A methionine on a loop, surrounded by side chains from two binder helices, is the most distinctive residue of this site on the YqaJ viral recombinase domain-containing protein of Ruminococcus callidus. The binder is a 78-residue minibinder. All structures and outcomes here are computed predictions about the interface, not measurements.

Target sequence: MIAEYLGWDVVPGSGARDFHPGDIRSDCHLGECKTHTKTVNDIKFYSRVWNKIQHEAESEMRCPILFADNGTQKIENTWCMLPKRCVNILTLECVHNPDIKCNKSGIVIKHKYMKDTLHYSYAIIVSDFPDVSYPVMIVSLPTFKGILDGDL

Starting binder: DDPRLDFFFGAYNARQAGDTEALREYVESALKSGQFLEYLKGALKVLSKYDKEAADKLKKDFKDSENEEIRKVIKSVK

That methionine is the target's Met61, met by the binder's Phe8, Ala11 and Tyr12 on helix 1 and Val46 on helix 3. Helix 1 also reaches the target's Cys28 and a patch formed by Pro83, Arg85, Cys86 and Tyr134, and both helices contact the target's Asp27 and Glu58. Each mutant carries one new binder mutation and is compared with its parent, the best design up to that point.

## Leucine at position 8

The binding prediction for leucine in place of Phe8 is a loss. The phenylalanine on helix 1 lies against the target's Glu58 and Met61, whereas leucine reaches only Glu58. The binder's Tyr12 also stops resting on target Cys28, and binder Arg15 gains polar contacts but comes near the like charge of target Arg62. The smaller, branched side chain probably covers this surface less well than a flat ring.

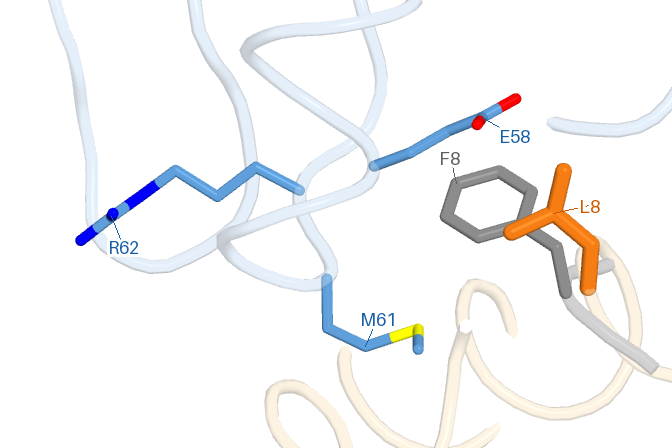
Leucine in place of Phe8, with the old side chain gray, the new one orange, and the target's Glu58, Met61 and Arg62 blue. The close-ups each come from a single predicted structure, whose polar contacts are dashed; the text counts only contacts that most of the models share.

## Glycine at position 8

With glycine in place of Phe8, the modelled interaction loses a great deal of strength against the parent. The mutant cannot be placed reliably on the target, so its contacts are unknown. Glycine removes the ring that covers the target's Glu58 and Met61 and also tends to destabilize helices, and either effect could contribute.

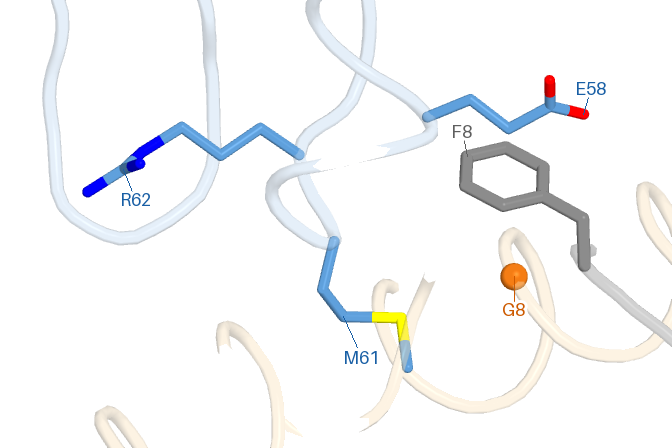
Glycine in place of Phe8, with the target's Glu58, Met61 and Arg62.

## Histidine at position 15

Given histidine in place of Arg15, binding is expected to improve, and this mutant becomes the parent. On helix 1, histidine keeps the arginine's hydrogen bond to the backbone of target Asp27 and its contact with Cys28, but gives up the bond to the Met61 backbone. The binder's Tyr50 now leans on Asp27 and hydrogen bonds to it. A compact ring may suit this loop better than a long, charged chain, though the contacts do not settle the cause.

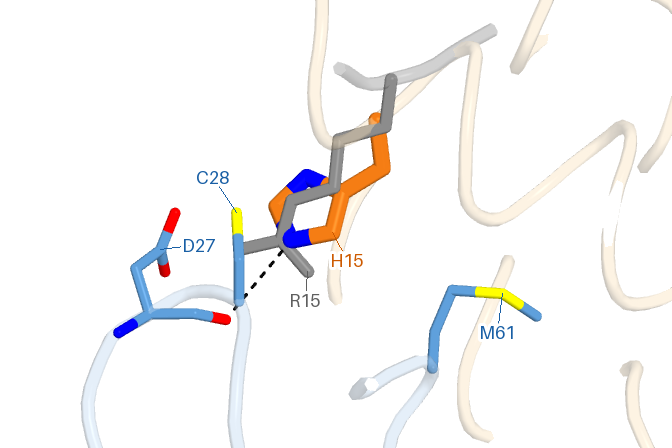
Histidine in place of Arg15, with the target's Asp27, Cys28 and Met61.

## Valine at position 74

When valine is introduced in place of Ile74, the predicted complex is about as tight as before. Neither residue makes lasting contact with the target from helix 5, so a slightly smaller hydrophobic side chain plausibly goes unnoticed at the interface. The parent keeps isoleucine.

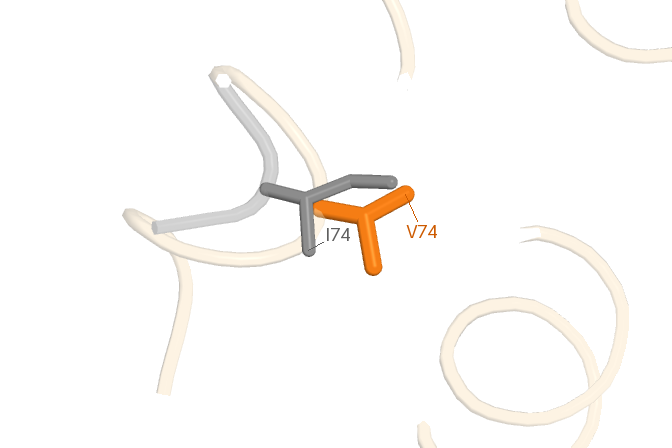
Valine in place of Ile74, with no target residue near enough to be drawn.

## Serine at position 16

For serine in place of Gln16, the computed result is a gain in binding. Glutamine on helix 1 rests against the target's Cys28, while serine only grazes it, and no new contact appears to explain the gain. One possibility is that a short side chain is easier to accommodate beside this loop. Ser16 joins His15 in the parent.

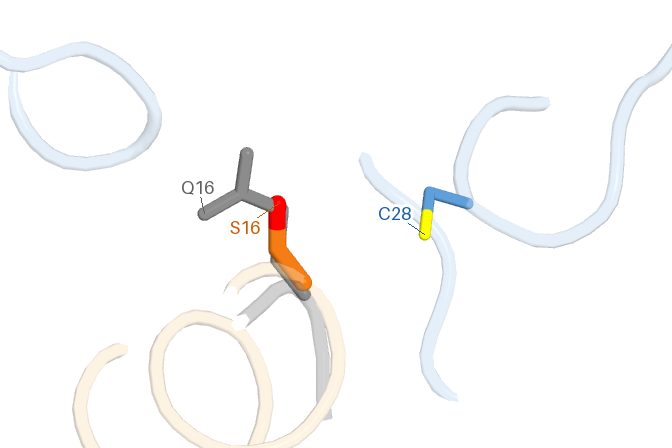
Serine in place of Gln16, with the target's Cys28.

## Phenylalanine at position 13

The mutant with phenylalanine in place of Asn13 is predicted to interact far more weakly than the parent. Asparagine on helix 1 hydrogen bonds to the backbone of target Arg85. The ring lies against Arg85 and Cys86 but cannot make that bond. Elsewhere on the binder, His15 rearranges its contacts and Val46 leaves target Met61. Added hydrophobic contact seems a poor exchange for a well-placed polar group.

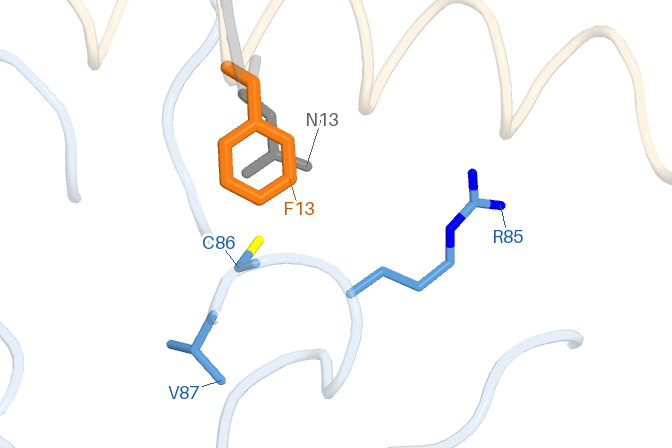
Phenylalanine in place of Asn13, with the target's Arg85, Cys86 and Val87.

## Leucine at position 8, with His15 and Ser16

Given leucine in place of Phe8 in the current parent, expected binding is greatly diminished. Leucine now only brushes the target's Glu58 and Met61. The binder's Tyr12 shifts from target Cys28 toward Pro64 and the Arg62 backbone, and binder Val46 loses Met61. Leucine thus fares worse in both backgrounds, suggesting that the ring both covers the target and helps seat its neighbours.

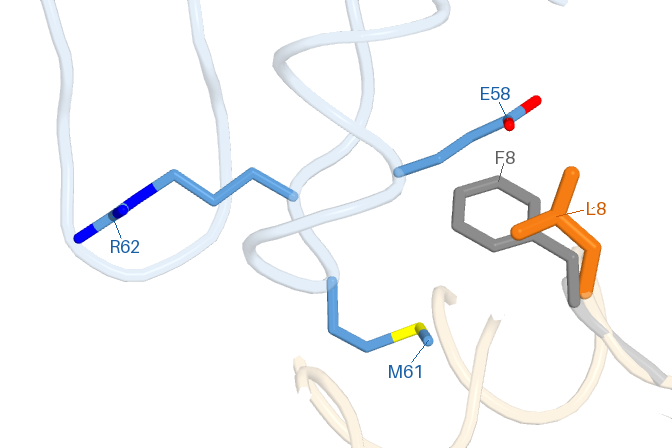
Leucine in place of Phe8, with the target's Glu58, Met61 and Arg62.

## Serine at position 4

With serine in place of Arg4, the modelled complex is essentially no different in strength. This arginine, early in helix 1, makes only glancing contact with the target's Glu58, and serine makes none that persists. Despite their opposite charges, the arginine and glutamate appear to gain little from each other. The mutation is not carried forward.

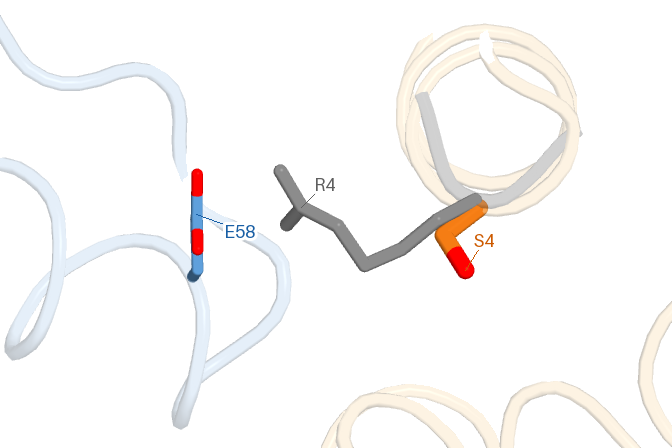
Serine in place of Arg4, with the target's Glu58.

## Tyrosine at position 15

The prediction for tyrosine in place of His15 is a loss of binding. Tyrosine preserves both the hydrogen bond to the backbone of target Asp27 and the contact with Cys28, although the binder's Tyr50 no longer rests against Asp27. So small a difference hardly explains the result. The larger ring may simply fit less comfortably, and histidine stays.

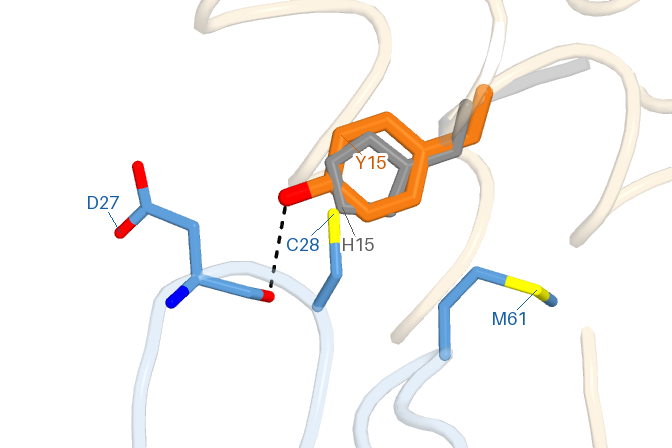
Tyrosine in place of His15, with the target's Asp27, Cys28 and Met61.

## Isoleucine at position 12

With isoleucine in place of Tyr12, the computed interaction falls far below the parent's in strength. From helix 1, tyrosine spans the target's Cys28, Met61, Arg62, Cys63 and Cys86 and hydrogen bonds to the Cys28 backbone. Isoleucine retains only the stretch from Met61 to Cys63, and neighbouring binder contacts shift. Short and without a hydroxyl, it apparently cannot bridge these separate segments of the target chain.

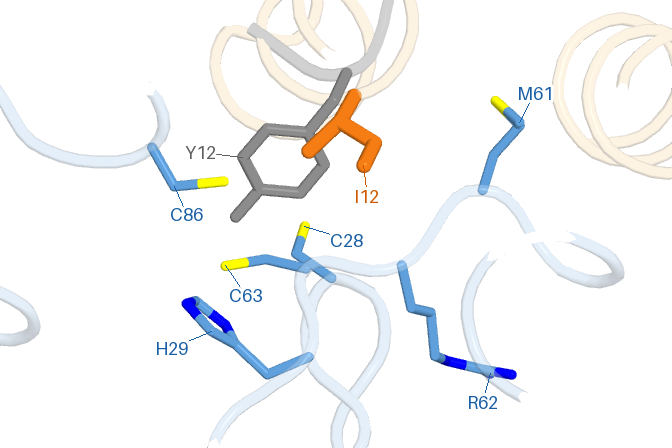
Isoleucine in place of Tyr12, with the target's Cys28, His29, Met61, Arg62, Cys63 and Cys86.

## Tyrosine at position 49

Given tyrosine in place of Lys49, the model expects diminished binding. Lysine on helix 3 forms a salt bridge with the target's Asp27, while tyrosine finds no stable partner. The binder's Tyr50 also loses Asp27, and His15 moves its hydrogen bond from the target backbone at Asp27 to that at Met61. The charge pair likely helps hold this part of the binder against the loop.

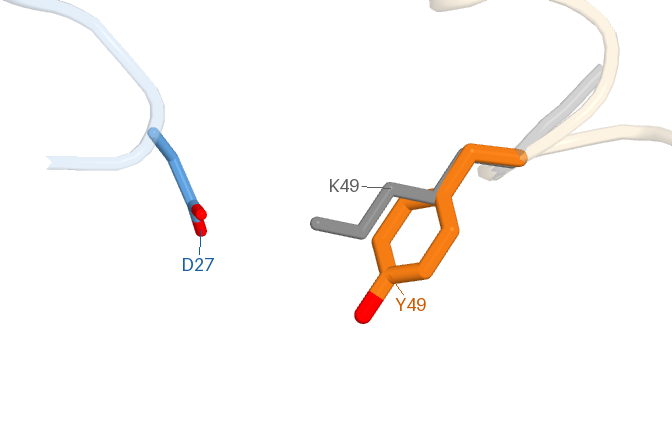
Tyrosine in place of Lys49, with the target's Asp27.

## Glutamate at position 11

When glutamate is introduced in place of Ala11, the predicted complex is much weaker. Alanine on helix 1 sets its methyl group against the target's Met61. No dependable bound arrangement emerges for the mutant, so the reason is conjecture: a longer, charged side chain probably lacks room beside the methionine and is costly to take out of water.

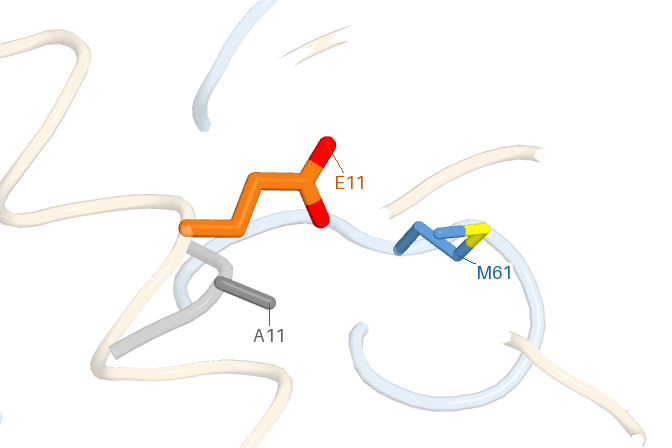
Glutamate in place of Ala11, with the target's Met61.

## Leucine at position 50

For leucine in place of Tyr50, the binding prediction is a loss. Tyrosine on helix 3 lies against the target's Asp27 and hydrogen bonds to it, whereas leucine has no consistent contact. The binder also loses the Lys49 salt bridge to Asp27 and the His15 bond to its backbone. The cost may come from this wider disturbance.

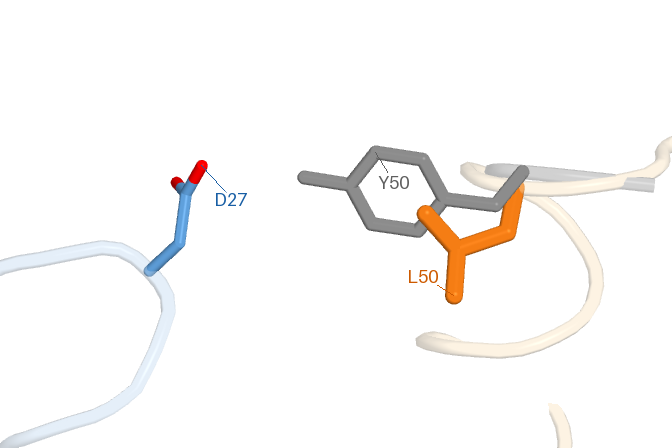
Leucine in place of Tyr50, with the target's Asp27.

## Methionine at position 9

The mutant with methionine in place of Phe9 makes a far weaker modelled interaction than the parent. Phenylalanine on helix 1 sits among the target's Pro83, Arg85, Cys86 and Tyr134, of which methionine keeps only Arg85. Nearby, binder Leu5 loses target Tyr134, and binder Asp6 and Asn13 lose their salt bridge and hydrogen bond to Arg85. The rigid ring seems to anchor the whole patch in a way that a flexible hydrophobic chain does not.

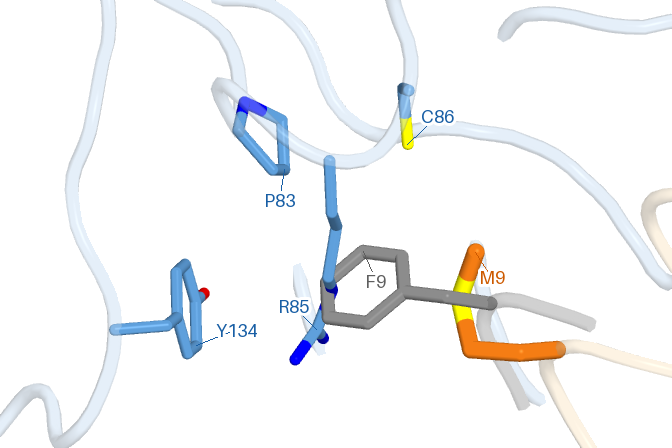
Methionine in place of Phe9, with the target's Pro83, Arg85, Cys86 and Tyr134.

## Arginine at position 49

Given arginine in place of Lys49, expected binding is about unaltered. Arginine maintains the salt bridge to the target's Asp27, though it also approaches the like-charged Arg62. Set beside the tyrosine mutant, this suggests that positive charge matters more here than the exact side chain. The parent keeps lysine.

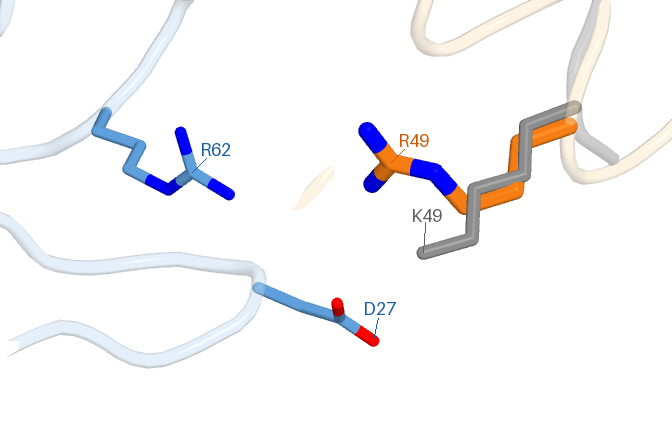
Arginine in place of Lys49, with the target's Asp27 and Arg62.

## Histidine at position 42

With histidine in place of Gly42, the computed complex is far weaker. Glycine on helix 3 just skims the target's Ser59, Glu60 and Met61. Histidine presses against Glu60 and Met61, but binder Ala11 loses Met61, and binder His15 bonds to the side chain of target Asp27 instead of its backbone. The added bulk probably keeps the methionine from settling against helix 1.

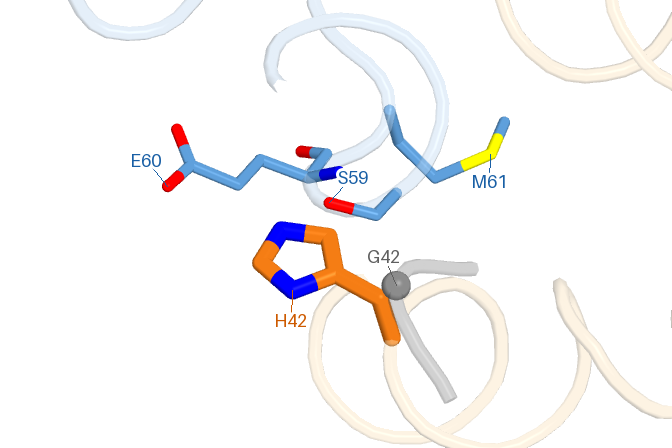
Histidine in place of Gly42, with the target's Ser59, Glu60 and Met61.

## Alanine at position 50

The prediction for alanine in place of Tyr50 is no appreciable change in binding, and the parent stands. The tyrosine's hydrogen bond and contact with target Asp27 disappear, but the other binder contacts survive. Tyr50 therefore looks dispensable, and the loss with leucine more likely reflects its effect on the binder's His15 and Lys49.

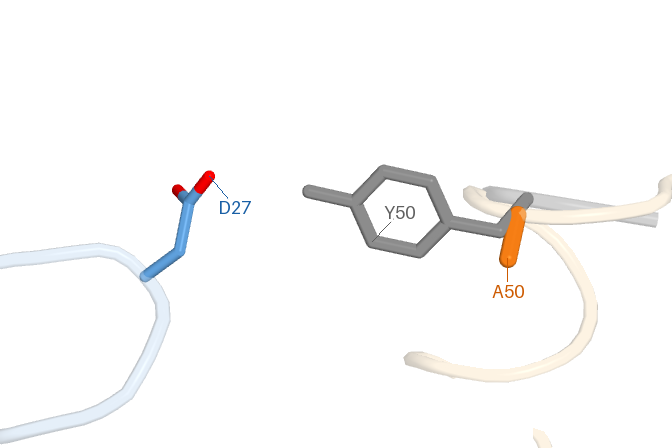
Alanine in place of Tyr50, with the target's Asp27.

## The resulting design

The best design carries histidine in place of Arg15 and serine in place of Gln16. It is predicted to bind far better than the starting binder, and its interface is modelled with confidence.

Final binder: DDPRLDFFFGAYNAHSAGDTEALREYVESALKSGQFLEYLKGALKVLSKYDKEAADKLKKDFKDSENEEIRKVIKSVK

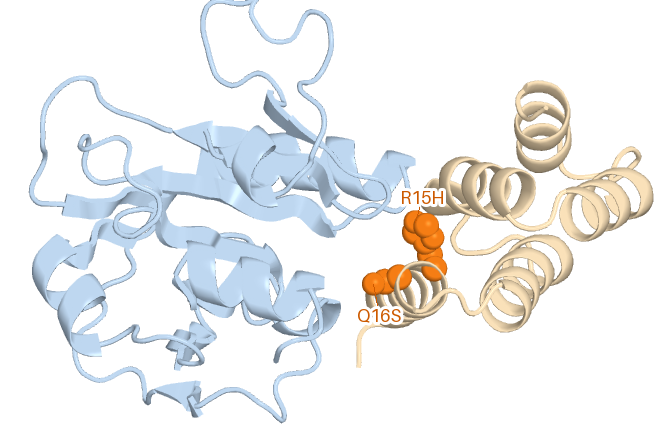
The final complex, with the target pale blue, the binder pale orange, and the mutated His15 and Ser16 side chains as orange spheres.

## What this target wants

The predictions favor an interface carried by three aromatic residues on binder helix 1. Phe8 covers the target's Glu58 and Met61, Phe9 sits among its Pro83, Arg85, Cys86 and Tyr134, and Tyr12 links its Cys28 backbone to the Met61 segment and Cys86. Every nonaromatic replacement tried at these positions lowers predicted binding. Beside target Met61, the small Ala11 and Gly42 of the binder are favored over glutamate and histidine respectively, so charge or bulk there is best avoided.

Around this core, the predictions favor binder Asn13 for its hydrogen bond to the backbone of target Arg85, and lysine or arginine at position 49 to pair with target Asp27. Near target Cys28, they prefer histidine to arginine or tyrosine at binder position 15, and serine to glutamine at 16. Binder positions 4 and 74 tolerate the mutations tried, and position 50 accepts alanine but fares worse with leucine. Extra contact alone is a poor guide, since the rings introduced at 13 and 42 both add packing yet sharply weaken predicted binding.